# Side-chain substitutions in a minibinder against a pyridoxamine 5'-phosphate oxidase domain protein

The target was a pyridoxamine 5'-phosphate oxidase N-terminal domain-containing protein from the Terrabacteria group.

Target sequence: MTVPDESTPFGAQVARRLADEHVIWLTTLGADGTPQPNPVWFLWQDSTFLIYTMPAAKRLAHLARNPRVALNFNSTDTGGEVAVFTGTARVGEPVSAETVADYVRKYTQGFVDIKMTEDEFFQTYSTPIHITPDRLRGF

Starting binder sequence: VDLRALLPESDDPDENAERARRFVRALAEDDDDGGISDRDEDQLDEIEDRLAGMSPRERYRYILGLLAQ

Predicted complex (target, then binder):
């Protein structure tokens, strides 16, 4: 089954959120097994999340021990519009220039907001993480 | 740590800069990192210096973007 299943209203809405929204929460497991949720920028492409992180980021050690993750969007303030993924992370796989260009296009304003050029951004956040979801739940 | 602390602005620019520095250092000490605590001292100093020169709206957007890294 393709995640999300766009033949359903829920899956179609989730696909729009994957294209349009700029932030998702990524949960990795710390050394003691504690879930560590953090907001991240992401590009959804080819049924895969692409996230860039610092080489020194603690989440890389988390993923080396256990590559299983959860991702979820914010709900509404009363708990509606829930979308939660589980999946598996792969760290460091090369990203094509075309996909990098798509990521840059999505975050053009984001780079302005954090006062970084593209070059500065990718020099700092130089480690790609690819996440392939295996399940989606929500309402 | 309360991001709304970045919105008020004093007439005294030194007070605004000190507030920004204190906020960043408090955020960096959090064990449940929003991404800021992964940075070394030079990176934190740069964030503090940039915040000191920003308007309240710029500070808010800047920190939100950094926390999503």
């Amino acid at each position: 089954m393709t995640v999300p299943d766009e033949s359903t209203p829920f899956g179609a809405q989730v696909a729009r959120r994957l294209a349009d929204e700029h932030v998702i929460w990524l949960t990795t497991l710390g050394a003691d097994g504690t879930p560590q949720p953090n907001p991240v920028w992401f590009l959804w492409q080819d049924s895969t999340f692409l996230i860039y992180t610092m080489p020194a980021a603690k989440r890389l050690a988390h993923l080396a021990r256990n590559p299983r993750v959860a991702l979820n969007f914010n709900s509404t303030d009363t708990g509606g519009e829930v979308a939660v993924f589980t999946g598996t992370a792969r760290v460091g796989e090369p990203v094509s220039a075309e996909t990098v260009a798509d990521y840059v296009r999505k975050y053009t304003q984001g780079f302005v907001d954090i006062k970084m050029t593209e070059d500065e951004f990718f020099q700092t956040y130089s480690t790609p993480i690819h996440i392939t979801p295996d399940r989606l739940r929500g309402f | 740590v309360d991001l709304r602390a970045l919105l008020p602005e004093s007439d005294d620019p030194d007070e605004n800069a000190e507030r920004a520095r204190r906020f960043v250092r408090a955020l960096a000490e959090d064990d449940d990192d929003g991404g800021i605590s992964d940075r070394d001292e030079d990176q934190l100093d740069e964030i503090e210096d940039r915040l000191a020169g920003m308007s309240p709206r710029e500070r808010y957007r800047y920190i939100l973007g950094l926390l999503a890294q």

All structures and binding outcomes described here were predicted by computation, and none was measured in an assay.

## R39Q+R61H+Y62E

Per the model, R39Q+R61H+Y62E probably impaired recognition of the target severely. In the starting binder, Arg39 lay against target Met54 and hydrogen-bonded to Tyr125, Arg61 formed a salt bridge with target Asp113, and Tyr62 rested on target Ile114 and Lys115. The variant could not be placed reliably. Losing the ion pair while bringing a carboxylate near Asp113 may have contributed. The starting design remained the current lead.

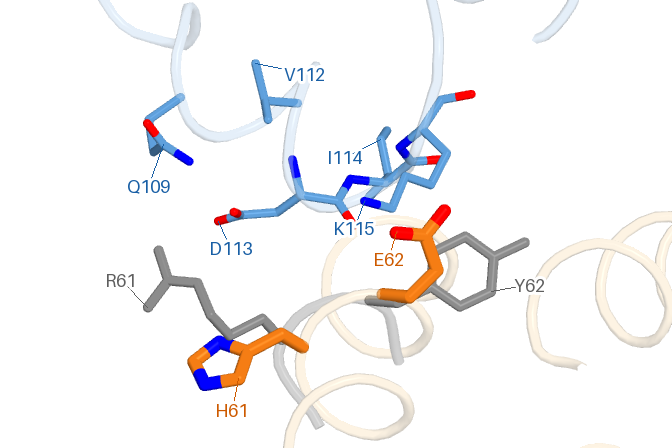
R61H and Y62E laid onto the earlier pose, with old side chains gray, new ones orange, and target residues, including Asp113, Ile114 and Lys115, blue. In every panel, a dashed line is a polar contact in that particular model; some don't hold up in repeat predictions, and the text doesn't count them.

## D32R+Y62F+L67V

The D32R+Y62F+L67V variant, set against the current lead, was predicted to be a weaker binder and was dropped. Binder Asp32 had only grazed target Gln36 and Asn38, as Leu67 had target Pro39. Phenylalanine preserved the ring of binder Tyr62 but removed its hydroxyl. With no dependable pose, the loss could not be assigned to any one substitution.

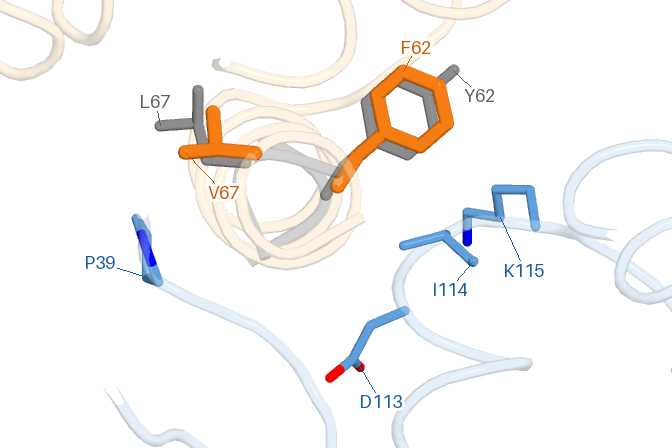
Y62F and L67V with target Pro39, Asp113, Ile114 and Lys115.

## D33N+R61K+Q69W

For D33N+R61K+Q69W, predicted binding fell sharply, and the current lead stood. The binder's terminal Gln69 had nestled against target Trp41, Phe121 and Tyr125, with a backbone hydrogen bond to Arg59. No credible complex emerged. An indole may have been too large for this site, but the other substitutions could have disturbed binder Arg61's salt bridge or Asp33's backbone hydrogen bond to target Asn38.

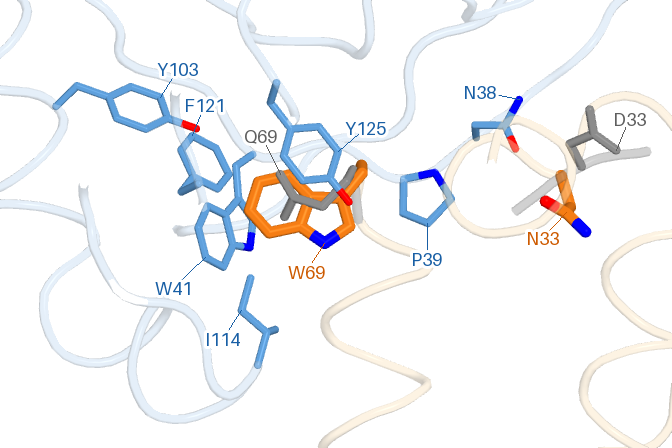
Q69W and D33N with target residues including Asn38, Trp41, Phe121 and Tyr125.

## R39M

According to the model, R39M probably enhanced recognition. Methionine retained the packing against target Met54 but gave up arginine's hydrogen bond to target Tyr125, and binder Ala68 lost its packing against target Trp41. No new contact explained the gain, although an uncharged side chain may have been cheaper to desolvate beside a methionine. This variant became the current lead.

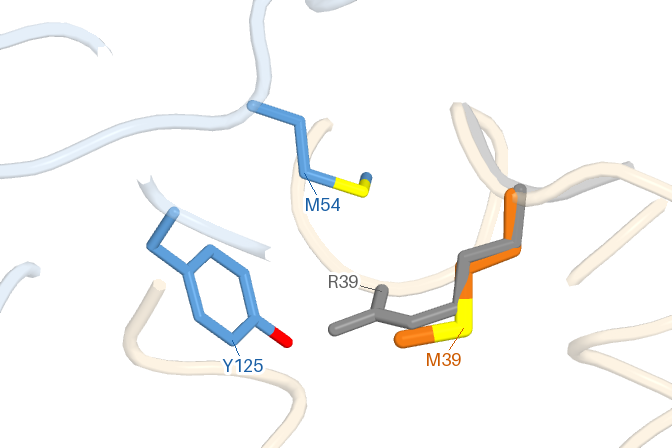
R39M with target Met54 and Tyr125.

## G65Y

Compared with the current lead, G65Y was a far weaker binder in the prediction and was discarded. Gly65, in the binder's third helix, had brushed target Trp41 and Ile114. The tyrosine variant had no reliable pose, suggesting that the helix passed too close to the target to admit a ring.

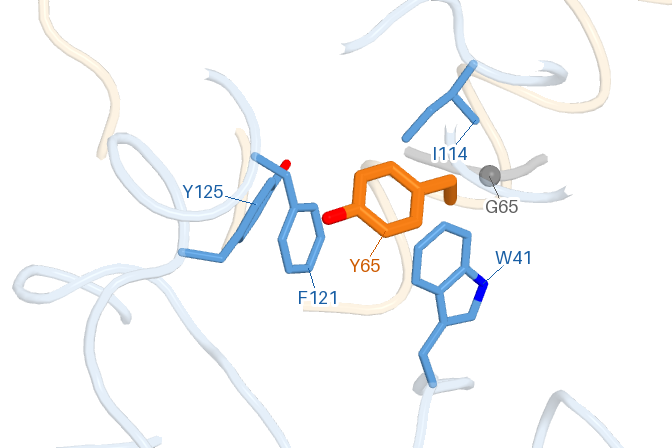
G65Y with target Trp41, Ile114, Phe121 and Tyr125.

## D38F+E58G+R61K

With D38F+E58G+R61K, computed binding dropped steeply, and none of the three was kept. Binder Asp38 had touched target Ala57 and held Lys58 through both a salt bridge and a hydrogen bond to its backbone. Binder Glu58 had paired with target Lys115, while Arg61 leaned on target Asp113. The new geometry was uncertain, but removing two carboxylates that faced lysines was a plausible cost, as was putting glycine in a helix.

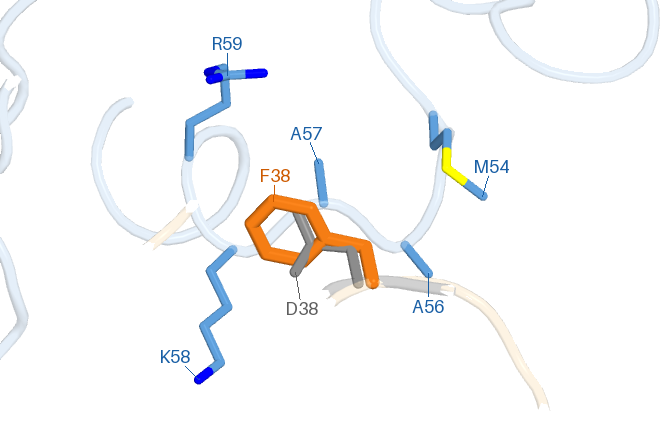
D38F with target Met54 and Ala56 through Arg59.

## D33T+S37D

Per the model, D33T+S37D probably left recognition intact. In the binder loop, Thr33 skimmed target Asn38 just as aspartate had. Asp37 exchanged serine's backbone hydrogen bond to target Lys58 for a salt bridge, and binder Gly34 gained a backbone hydrogen bond to Asn38. These exchanges apparently balanced, and the current lead was unchanged.

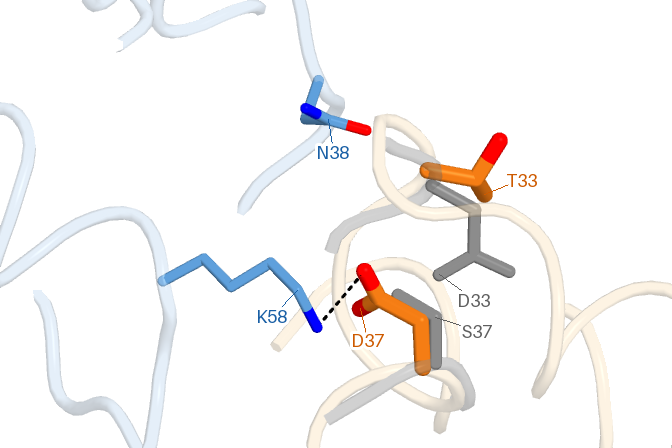
D33T and S37D with target Asn38 and Lys58.

## D31A+G35R

The D31A+G35R variant was modelled as a weaker binder than the current lead and was set aside. Binder Ala31 lost aspartate's marginal contact with target Lys58. Where binder Gly35 had lightly touched target Met54, arginine packed against and hydrogen-bonded to target Asn38, but also approached target Arg59. Repulsion between the positive charges may have outweighed the added contacts.

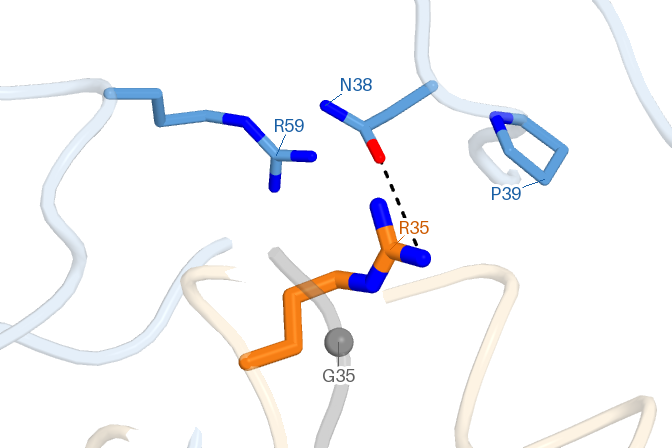
G35R with target Asn38, Pro39 and Arg59.

## D31Y+A68I

For D31Y+A68I, expected binding declined greatly, so the pair was not retained. Binder Asp31 had been peripheral, whereas Ala68 sat against target Val40 and shared a main-chain hydrogen bond with Trp41. Such a bond demands close approach, which a branched isoleucine could have obstructed. No trustworthy pose was available to check this or to exclude an effect of Tyr31.

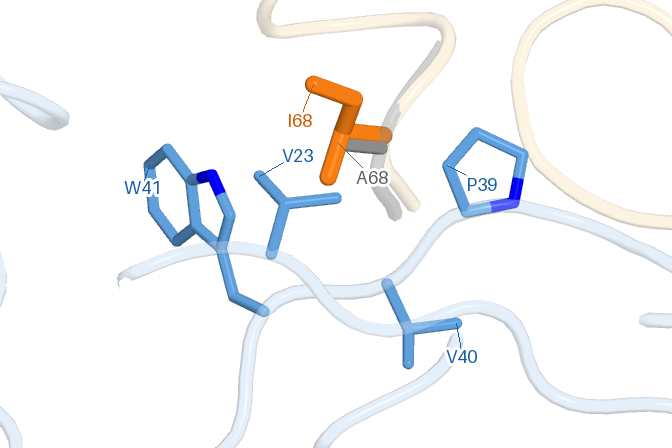
A68I with target Val23, Pro39, Val40 and Trp41.

## S37D+M54N

The model indicated that S37D+M54N probably impaired recognition severely, and the variant, which lacked a settled pose, was dropped. The binder's Met54 had rested against target Lys115. Because S37D had been tolerated alongside D33T, suspicion fell on the short, polar asparagine, a poor replacement for methionine against a lysine's hydrocarbon stem.

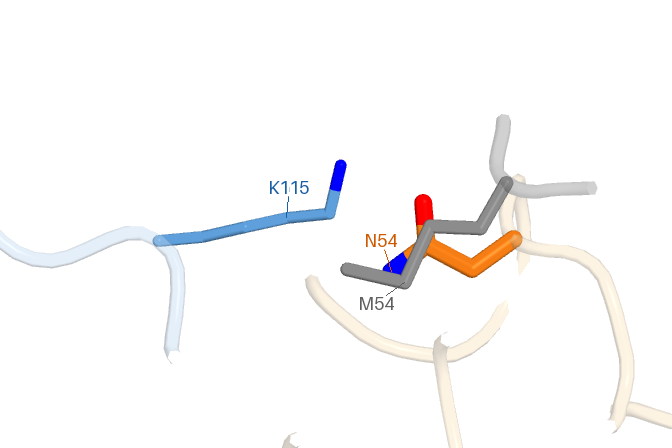
Binder M54N with target Lys115.

## Q69Y

Set against the current lead, Q69Y was predicted to be a much weaker binder and was rejected. It replaced the glutamine that had fitted against target Trp41, Phe121 and Tyr125, and this alone left the complex poorly defined. Together with the earlier tryptophan variant, it suggested that this aromatic site accommodated a slender, flexible side chain better than another ring.

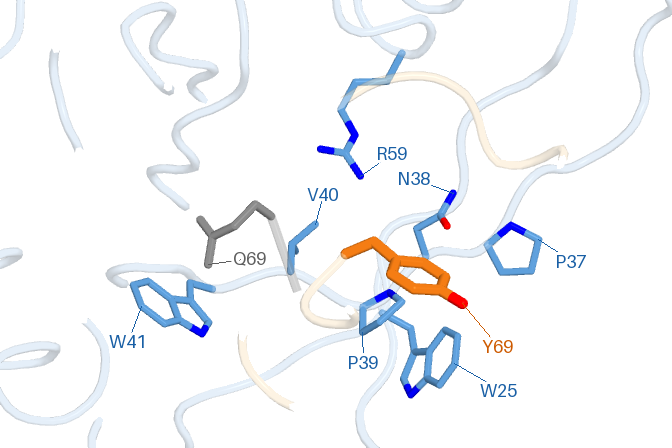
Q69Y laid onto the earlier pose, with target residues including Trp25, Asn38, Trp41 and Arg59.

## G65W

With G65W, predicted binding went far down, and glycine was retained. Its light contact with target Trp41 and Ile114 gave way to no dependable arrangement. As with tyrosine, the likely cause was a lack of room between the binder helix and the target.

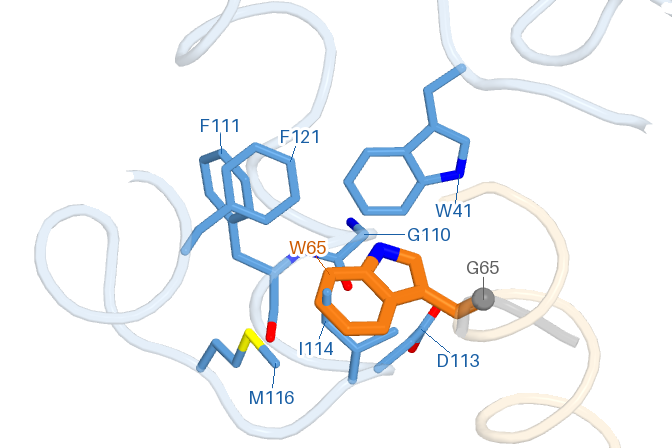
G65W laid onto the earlier pose, with target residues including Trp41, Phe111, Ile114 and Phe121.

## D32N+D38Q+A68V

Per the model, D32N+D38Q+A68V probably weakened recognition greatly, and it was not carried forward. Binder Asp32 had scarcely reached target Gln36, but Gln38 removed the charge that paired with target Lys58, and Val68 added a branch beside the main-chain bond to target Trp41. Both changes echoed earlier losses, though their effects could not be separated and the pose was unresolved.

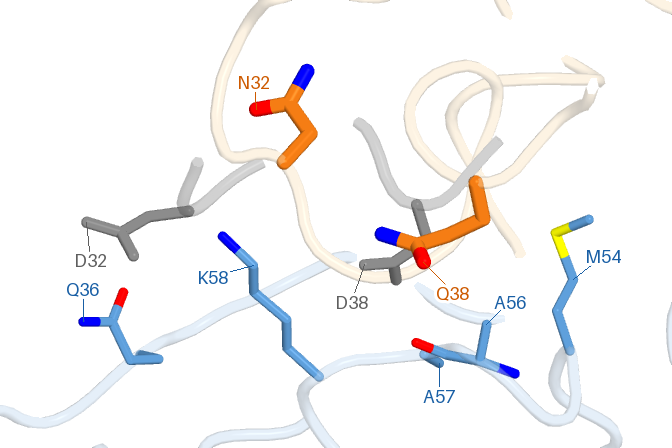
D38Q and D32N with target residues including Gln36, Ala57 and Lys58.

## D31P+D33M+R50N

The D31P+D33M+R50N variant was computed to be a stronger binder than the current lead and replaced it. Binder Pro31 and Met33 merely grazed target Lys58 and Asn38, respectively, as the aspartates had, but neighbouring Asp32 and Gly34 gained backbone hydrogen bonds to Asn38. In the second helix, Asn50 kept little of arginine's packing against target Lys115, and binder Glu58 lost its salt bridge to that lysine. A less charged, more constrained loop may have compensated, although no substitution could be credited individually.

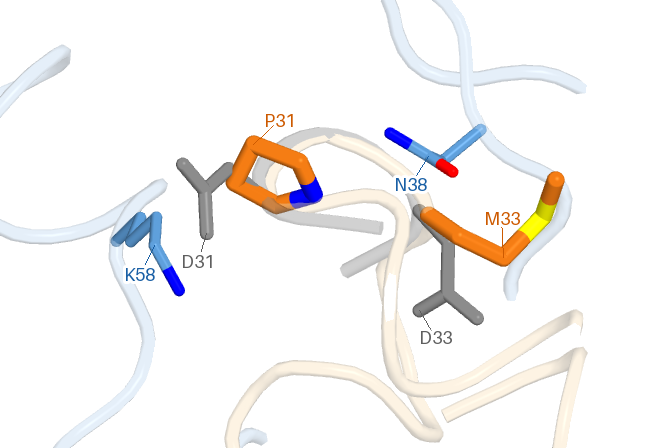
D33M and D31P with target Asn38 and Lys58.

## R21K+I36L

For R21K+I36L, predicted binding rose, and the variant became the current lead. Neither position 21 in the binder's first helix nor position 36 in its loop made persistent contact with the target, before or after. The contacts therefore did not explain the gain.

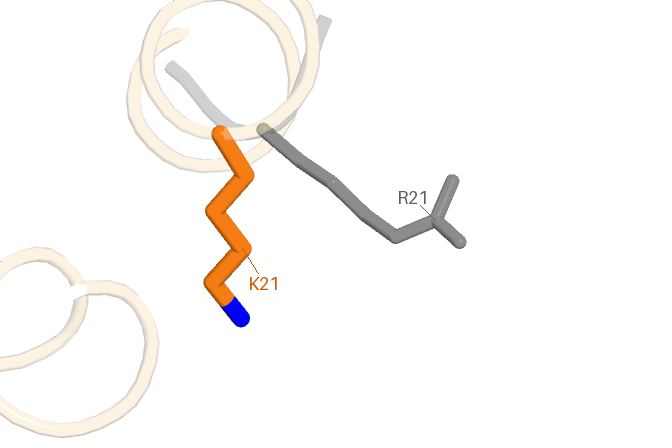
R21K, with no target residue close enough to be drawn.

## L7I+E29A

According to the model, L7I+E29A probably left recognition unchanged. Binder positions 7, in a loop, and 29, in the first helix, had no lasting contact with the target in either form. The pair was not adopted.

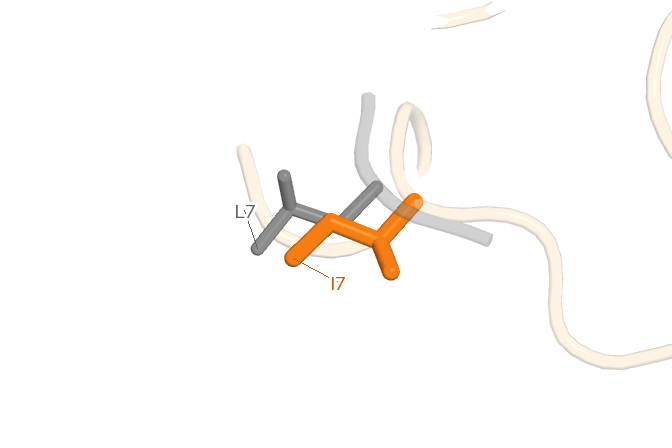
L7I, with no target residue near enough to be shown.

## The resulting design and the target's preferences

The best design combined R21K+D31P+D33M+I36L+R39M+R50N. It was predicted to bind far better than the starting design, through a confidently modelled interface.

Final binder sequence: VDLRALLPESDDPDENAERAKRFVRALAEDPDMGGLSDMDEDQLDEIEDNLAGMSPRERYRYILGLLAQ

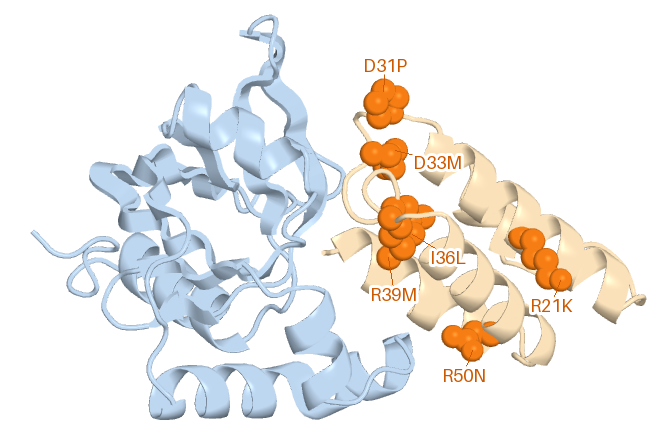
The whole final complex, with the target pale blue, the binder pale orange, and side chains that differ from the start as orange spheres.

The predictions favored an interface carried mainly by two binder segments. In the loop, a carboxylate at position 38 engaged target Lys58, and methionine served better than arginine at position 39 beside target Met54. Binder Asp32 and Gly34 made backbone hydrogen bonds to target Asn38, and Asp32 also bonded to target Gln36.

In and around the third helix, binder Arg61 paired with target Asp113, while the nonpolar surfaces of binder Met54, Tyr62 and Leu66 covered target Ile114 and Lys115. Near target Trp41, the favored binder residues were small or slender: Gly65, Ala68 and Gln69.

The predictions argued most clearly against large aromatic side chains at binder positions 65 and 69, where single substitutions isolated the effect. Less certainly, because the evidence came from combined substitutions, they disfavored branching at 68, loss of the charge at 38, a short polar residue at 54, replacement of Arg61 or Tyr62, and a positive charge at 35 near target Arg59.